The target is a DUF1963 domain-containing protein from an unclassified Massilia.

Target sequence: MADSCTFSFYIELRDDLSPLELHTLDYLFNERPDPPDSWPRHAFFELGAPPYPMGGPNMFPGGAYVSASWRASDHPGMFSGVHFTCPNLKSYWFYEYHLYLAKWLATLSCARGHVGSFKDQGDAKGLPWLFFVYDRQLYMAEMNSSLPLVSLETGCVCPWP

Starting binder sequence: MKFSLNLDPSKSPDEQAEIFLEKAKKFLKELEKASSDEDSSERSRQIHLALIAVNEIIRKSPKFRPEFREIAKKLYELL

Predicted complex (target, then binder):
Amino acid sequence: MADSCTFSFYIELRDDLSPLELHTLDYLFNERPDPPDSWPRHAFFELGAPPYPMGGPNMFPGGAYVSASWRASDHPGMFSGVHFTCPNLKSYWFYEYHLYLAKWLATLSCARGHVGSFKDQGDAKGLPWLFFVYDRQLYMAEMNSSLPLVSLETGCVCPWP
Amino acid sequence: MKFSLNLDPSKSPDEQAEIFLEKAKKFLKELEKASSDEDSSERSRQIHLALIAVNEIIRKSPKFRPEFREIAKKLYELL
């Protein structure tokens, strides 16, 4: 059985990001050739292997195509955000890489509300999961379910804001 | 065989992991005993929920990381 999941993610970023965060975003999403001297402090960067850059046709796990646009200090005026879709993603990549990338991006975000979805395409009857950001943290809820909002930082049920 | 993400945020990561380890082991045993064709969509959903929790614990709890890595491996195999 082919393990195939779809993950879509769209998130607006704050305009007060640090030089390290900006360098890291440029490396990951804008084809900057050199990684930063050190990584931001976040679980995503503590996976053991270096993160995969997403620029061009290339290395991002799950065959995703990434469009990223954001404002560099020298080129103002562009929408600041990260958008990607992974249409054919193995579940272990989602849980071990993409989910944690999303959690890091949430800490950089000014978004409030829906930012993405996950669907196990091998389960035709399964419902998608929806992802939300509030107060720079990532949450999930199952689509069309009575299940409540769940914090992905604590695992706890939370009231909807 | 319903899995729940009922983590206690007042406890340290290692304390949460210790408590959760028995729940995760029991859940795996129940999955291995259950008929695989009885509700495959609900079974898959429960495995996905477990994987969210297990991977969070792996990252946050150095003390129990090896045990939870093994549990995650088995959960991926059951998908």

However plausible they seem, the structures and binding effects described here are all computed, not measured.

## Variant 1: S41A/L51Q

Predicted affinity decreases when the starting binder receives S41A/L51Q. Binder S41 hydrogen-bonds to target D123 and the G126 backbone, whereas alanine, with no hydroxyl, only grazes target K125. Binder Q51 keeps the leucine's contact with target Y95, but the pose shifts. Either mutation could be responsible, and the starting design remains the reference.

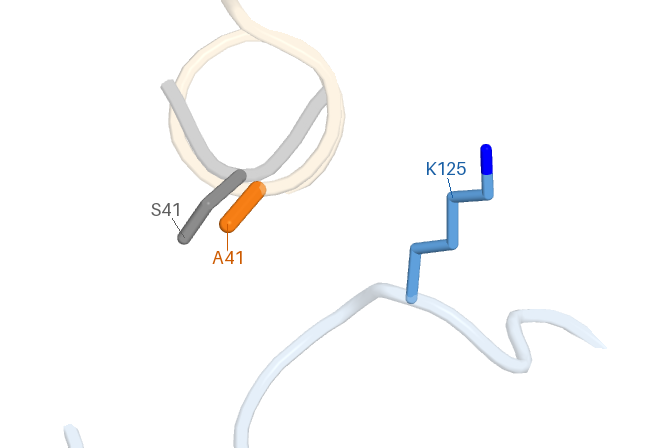
S41A near target K125, with the old binder laid onto the new pose, the old side chain gray, the new one orange and target residues blue. Here and below, any dashes link polar atoms that lie close in one sampled model; the text goes by what most predictions agree on, which may be fewer bonds.

## Variant 2: S41E/R59K

With S41E/R59K, computed binding goes down sharply, and the binder cannot be placed reliably. In the reference, binder R59 lies against target L47 and Y100 and hydrogen-bonds to the E96 backbone. Lysine may not reproduce this, and glutamate at 41 may be repelled by target D123, but the two effects cannot be separated.

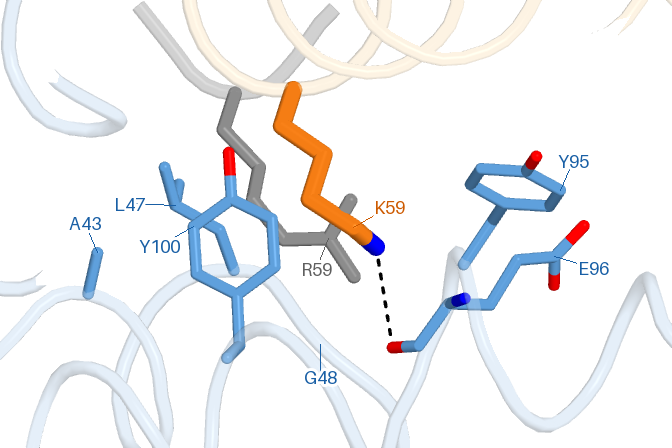
R59K with target L47, E96, Y100 and nearby residues.

## Variant 3: L51I

The L51I variant is inferior to the reference by the score. Both side chains rest against target Y95, but binder L7 loses target T154 and binder L49 loses target W129. Isoleucine branches closer to the backbone, which may alter how the binder's second helix sits despite the similar hydrophobicity.

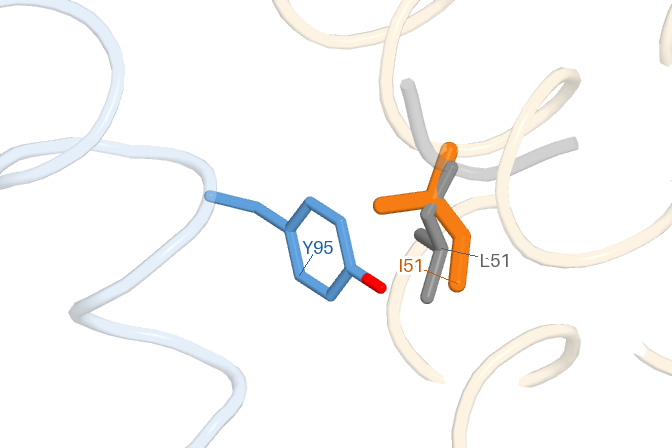
L51I beside target Y95.

## Variant 4: H48Y

H48Y brings a large decrease in predicted affinity. Binder H48, on the second helix, nestles among target Y95, F118, D120 and W129 and hydrogen-bonds to Y95 and D120. The variant has no dependable modelled pose, but the longer tyrosine probably cannot reproduce the imidazole's fit and bonding geometry.

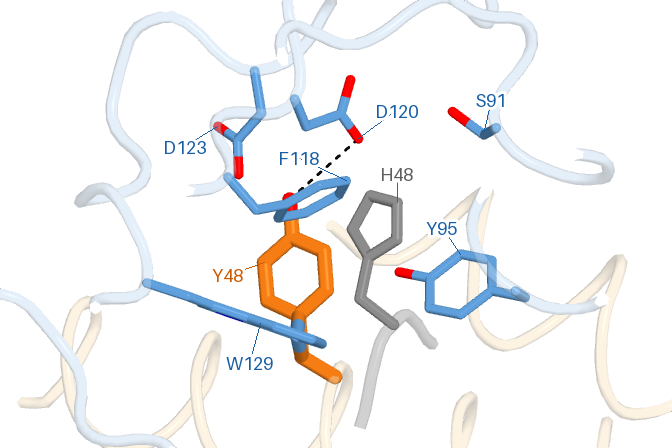
H48Y among target Y95, F118, D120 and W129.

## Variant 5: R45N

Computed binding goes down with R45N, and the binder's placement becomes uncertain. Binder R45 forms a salt bridge with target E142. Asparagine is short and neutral, so loss of that charge pair is the likely cause.

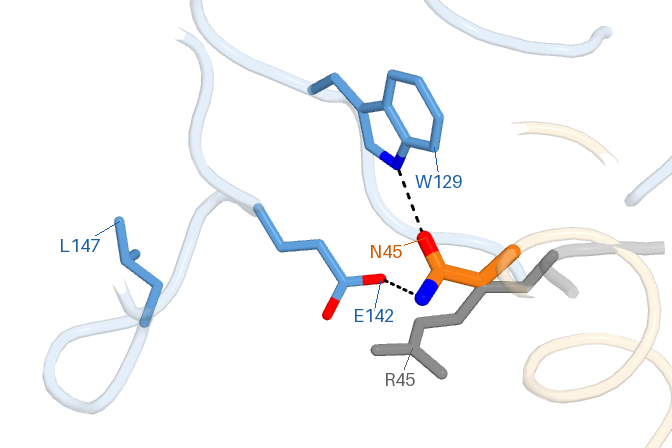
R45N near target W129, E142 and L147.

## Variant 6: S41H

S41H is far superior by the score and becomes the reference. Binder H41 keeps a hydrogen bond to target D123 and trades the serine's bond to the G126 backbone for packing against D123, K125 and G126. The ring seems to cover more of this target loop while remaining a polar partner. Elsewhere, binder L7 gains a backbone-to-backbone hydrogen bond with target T154, and binder L5 and N55 meet target G155 and Y95, respectively.

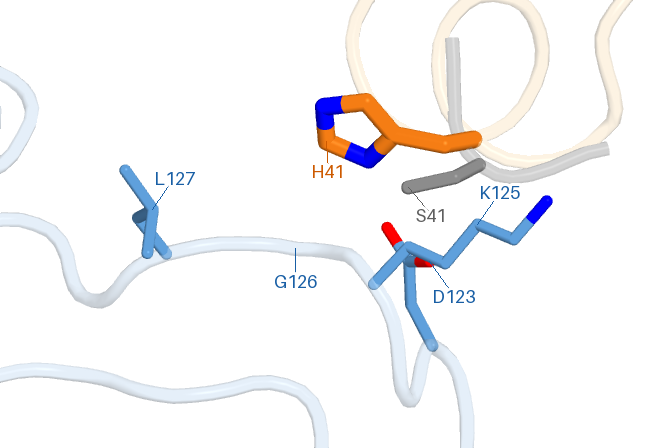
S41H beside target D123, K125, G126 and L127.

## Variant 7: H41Q

Predicted affinity decreases steeply with H41Q. Glutamine gives up the histidine's contacts with target D123, K125 and G126 and leans on L127 instead. Binder S44 picks up a hydrogen bond to target D123, but binder H48 loses its bond to target D120, and L7 its backbone bond to target T154. A flexible amide apparently cannot stand in for the ring, so H41 stays.

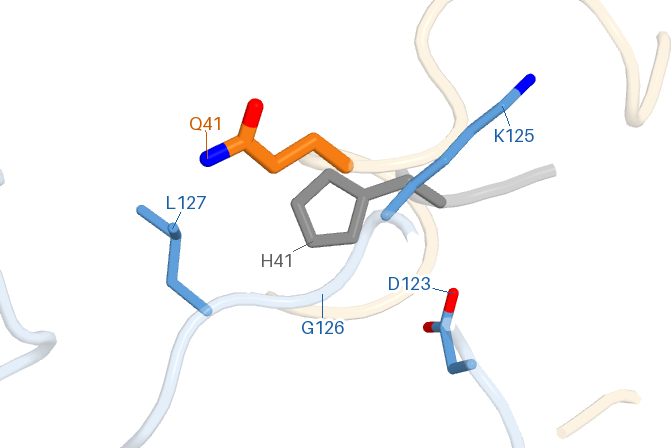
H41Q with target D123, K125, G126 and L127.

## Variant 8: D37E

D37E leaves computed binding essentially unchanged and is not kept. Neither acid makes a lasting contact with the target from this binder loop, which fits the neutral result. Elsewhere, binder H48 gains a backbone hydrogen bond to target Y95, while binder L7 loses its bond to target T154.

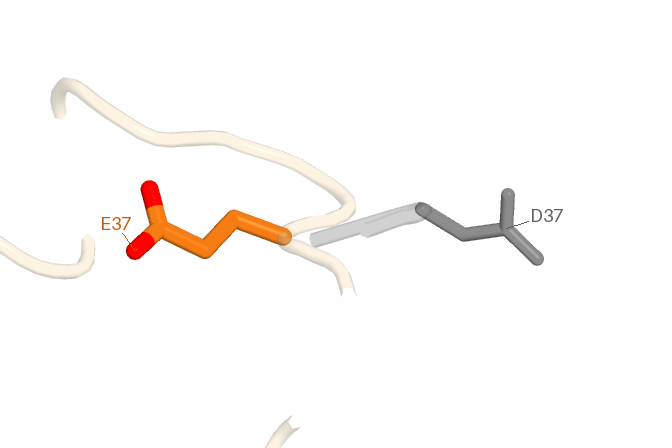
D37E, with the old binder laid onto the new pose and no target residue close enough to draw.

## Variant 9: R59Q

Predicted affinity increases with R59Q, which joins S41H in the reference. The arginine contacts target L47, Y100 and the E96 backbone; glutamine keeps L47, adds A43 and hydrogen-bonds to K103. A neutral amide plausibly suits the neighborhood of this lysine better than another positive charge. The binder's N-terminal loop also rearranges, with L5 moving from target G155 to V150 and N6 engaging target V157.

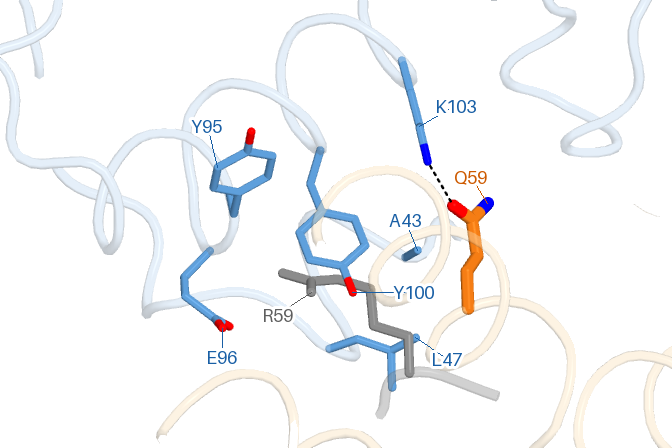
R59Q among target A43, L47, E96, Y100 and K103.

## Variant 10: N55F

The N55F variant is far inferior by the score. In the reference, binder N55 hydrogen-bonds to target K103 and the Y95 backbone while lying against L99 and Y100. Phenylalanine cannot make those bonds and is probably too bulky there. The binder adopts a different pose, with F55 against target H114, F132 and P161.

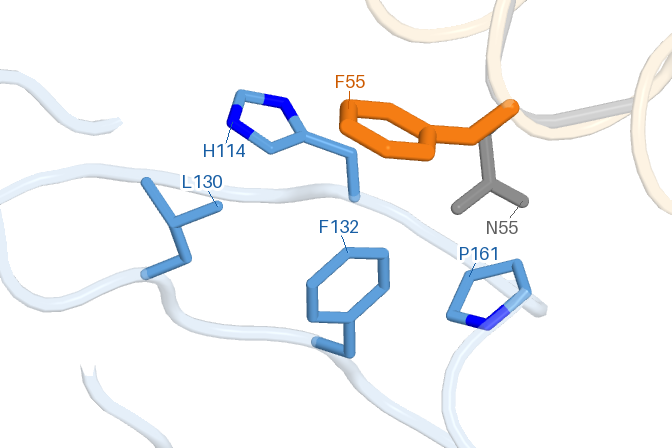
N55F near target H114, F132 and P161, with the old binder laid onto the new pose.

## Variant 11: H48F

Computed binding goes down a long way with H48F. Phenylalanine sits among target Y95, F118, W129 and M140 but lacks the histidine's hydrogen bonds to Y95 and D120. The pose shifts, and binder N6 and L7 lose their bonds to the backbone of target V157 and G155. Aromatic packing alone does not seem to satisfy this partly polar site.

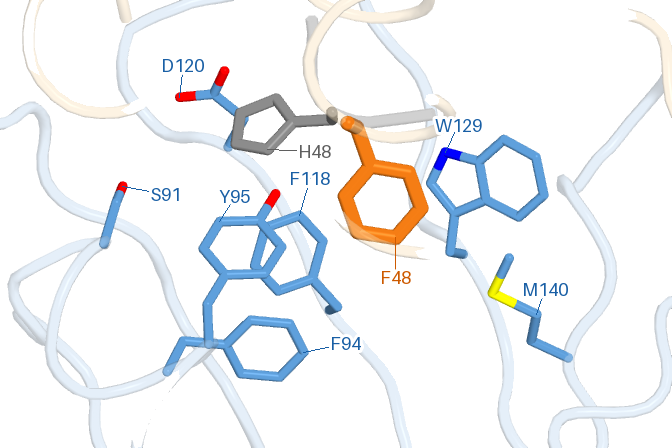
H48F among target Y95, F118, D120, W129 and M140.

## Variant 12: L7F/H48M

Together, L7F/H48M cause a large decrease in predicted affinity. Binder F7 touches target T154 and C156 but no longer makes the backbone bond with G155. Binder M48 contacts target F118, W129 and M140 without hydrogen-bonding to Y95 or D120. The latter loss echoes H48F, although the change at 7 may also contribute.

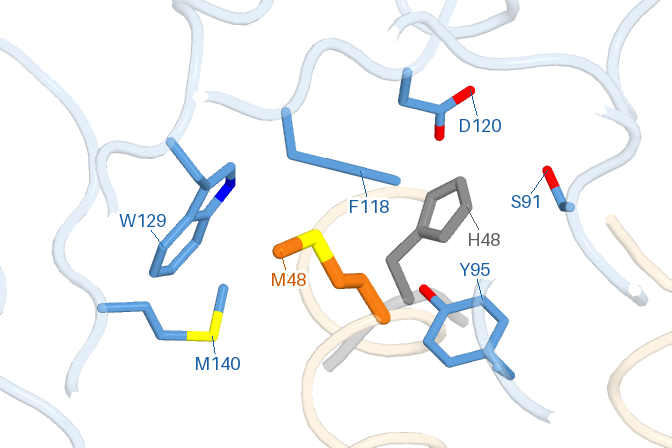
H48M with target Y95, F118, D120, W129 and M140.

## Variant 13: S4P

By the score, S4P is level with the reference, and it is not carried forward. Neither serine nor proline engages the target consistently from this spot in the binder's N-terminal loop. Contacts shuffle elsewhere, with binder K60 moving its hydrogen bond from the backbone of target T154 to that of E153, to no evident net effect.

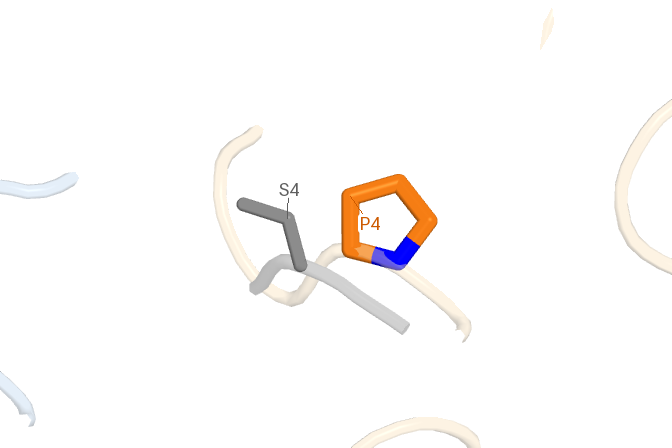
S4P, with no target residue near enough to draw.

## Variant 14: K60E/L79F

K60E/L79F sends computed binding far down, leaving no trustworthy pose. Binder K60 donates a hydrogen bond to the backbone of target T154; glutamate cannot do so and would put a negative charge near target E153. The binder's terminal L79 only brushes target S91 and D120. K60E is therefore the more obvious suspect, but it is not tested alone.

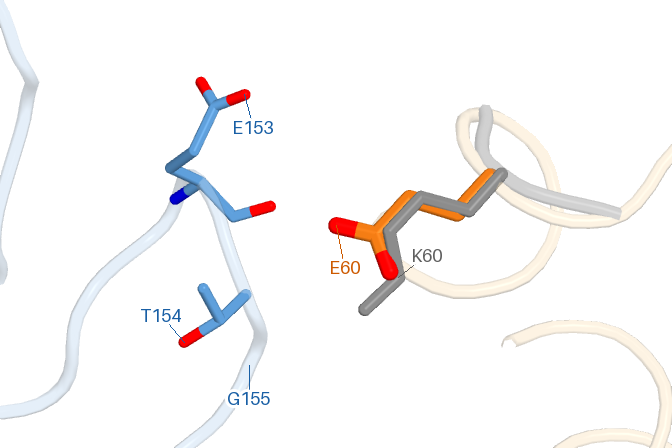
K60E near target E153, T154 and G155, with the variant laid onto the earlier design's pose.

## Variant 15: E56R

Predicted affinity decreases markedly with E56R. Binder E56 forms a salt bridge with target K103 and lies against L152 and G155. The variant's placement is unreliable, but a long, positively charged side chain next to K103 could bring both repulsion and crowding.

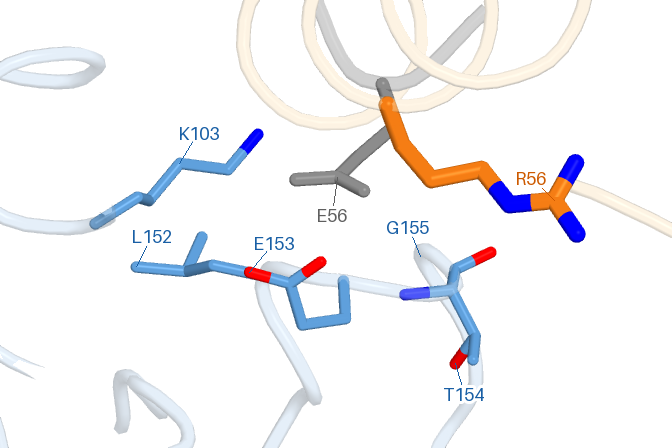
E56R beside target K103, L152 and G155.

## Variant 16: S44T/L79N

Computed binding holds about steady with S44T/L79N, and neither mutation is retained. Binder S44 hydrogen-bonds to target D120 and touches D123, while threonine touches both without the bond. Binder N79 supplies a hydrogen bond to target D120 where leucine has only a faint contact, so the changes may offset each other.

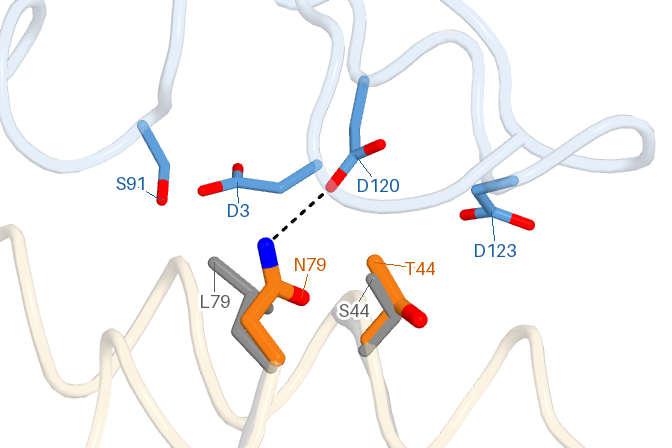
S44T/L79N with target D3, S91, D120 and D123.

## Variant 17: S44R/E56I

The S44R/E56I variant is superior by the score and becomes the reference. Binder R44 replaces the serine's hydrogen bond to target D120 with a salt bridge and lies along G122 and D123, a sensible match for an acidic patch. Binder I56 gives up the salt bridge to target K103 but covers T154 as well as L152 and G155. That bridge is thus dispensable in this combination, although neither mutation can be credited separately.

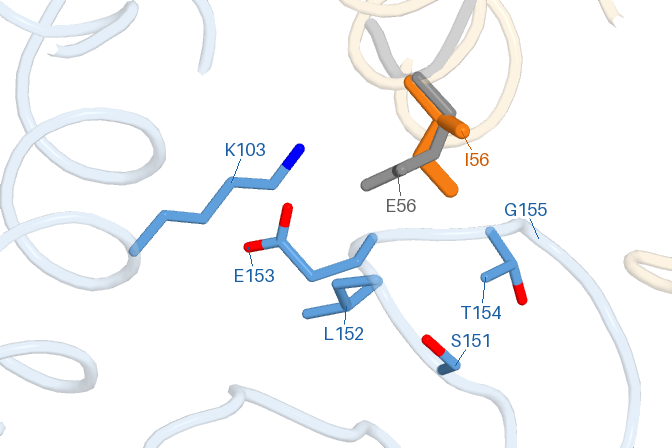
E56I with target K103, L152, T154 and G155.

## Variant 18: I56A/R69Q

With I56A/R69Q, predicted affinity decreases, and the reference stands. Binder A56 retains only target T154, losing L152 and G155. On the binder's third helix, R69 forms a salt bridge with target E96 and hydrogen-bonds to the L47 backbone, whereas glutamine makes no persistent contact. Binder N6 and L7 also lose their backbone partners. Either mutation could account for the decline.

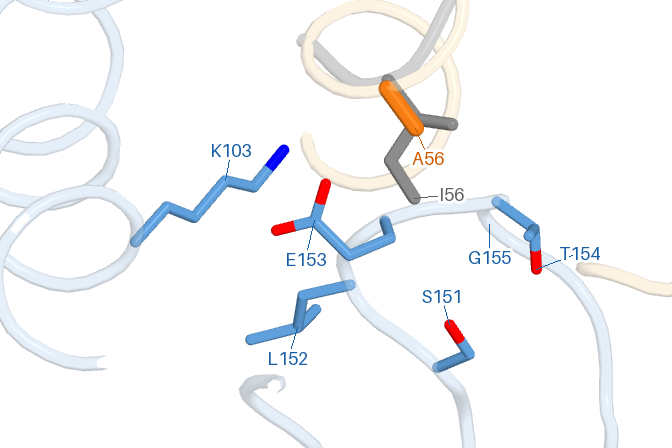
I56A with target K103, L152, T154 and G155.

## What the target wants from a binder

The best design is variant 17, carrying S41H/S44R/E56I/R59Q. It is far superior to the start by the score, and its interface is predicted with confidence.

Final binder sequence: MKFSLNLDPSKSPDEQAEIFLEKAKKFLKELEKASSDEDSHERRRQIHLALIAVNIIIQKSPKFRPEFREIAKKLYELL

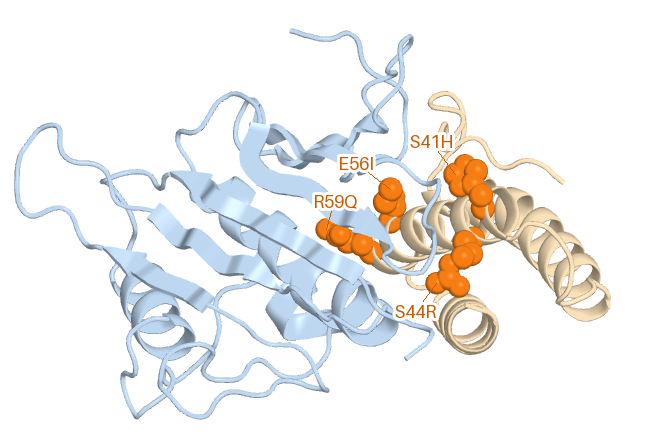
The whole final complex, with the target pale blue, the binder pale orange and side chains that differ from the start as orange spheres.

The predictions favor a binder whose second helix carries most of the interface, with histidine at 41 against the target's D123 loop and at 48 between D120 and the aromatic residues. Binder L49, L51 and I52 provide nonpolar cover for target Y95, W129 and M140. Arginine at 45 pairs with target E142, and small neutral amides at 55 and 59 suit target K103. Arginine at 44, facing target D120, and isoleucine at 56, facing L152, are favored as a pair.

Around this helix, the modelled binder uses N6, L7 and K60 to hydrogen-bond with the backbone of the target's T154–V157 loop, and R69 and Y76 to engage target E96. Evidence for these is weaker, since they are changed only in pairs or not at all. Binder positions 4 and 37 tolerate the one substitution tried at each.

The predictions argue against aromatic or nonpolar replacements for binder H48, glutamine at 41, asparagine at 45, isoleucine at 51, phenylalanine at 55 and arginine at 56. Overall, they favor side chains that combine close packing with a suitable partner for the target's charged and polar groups.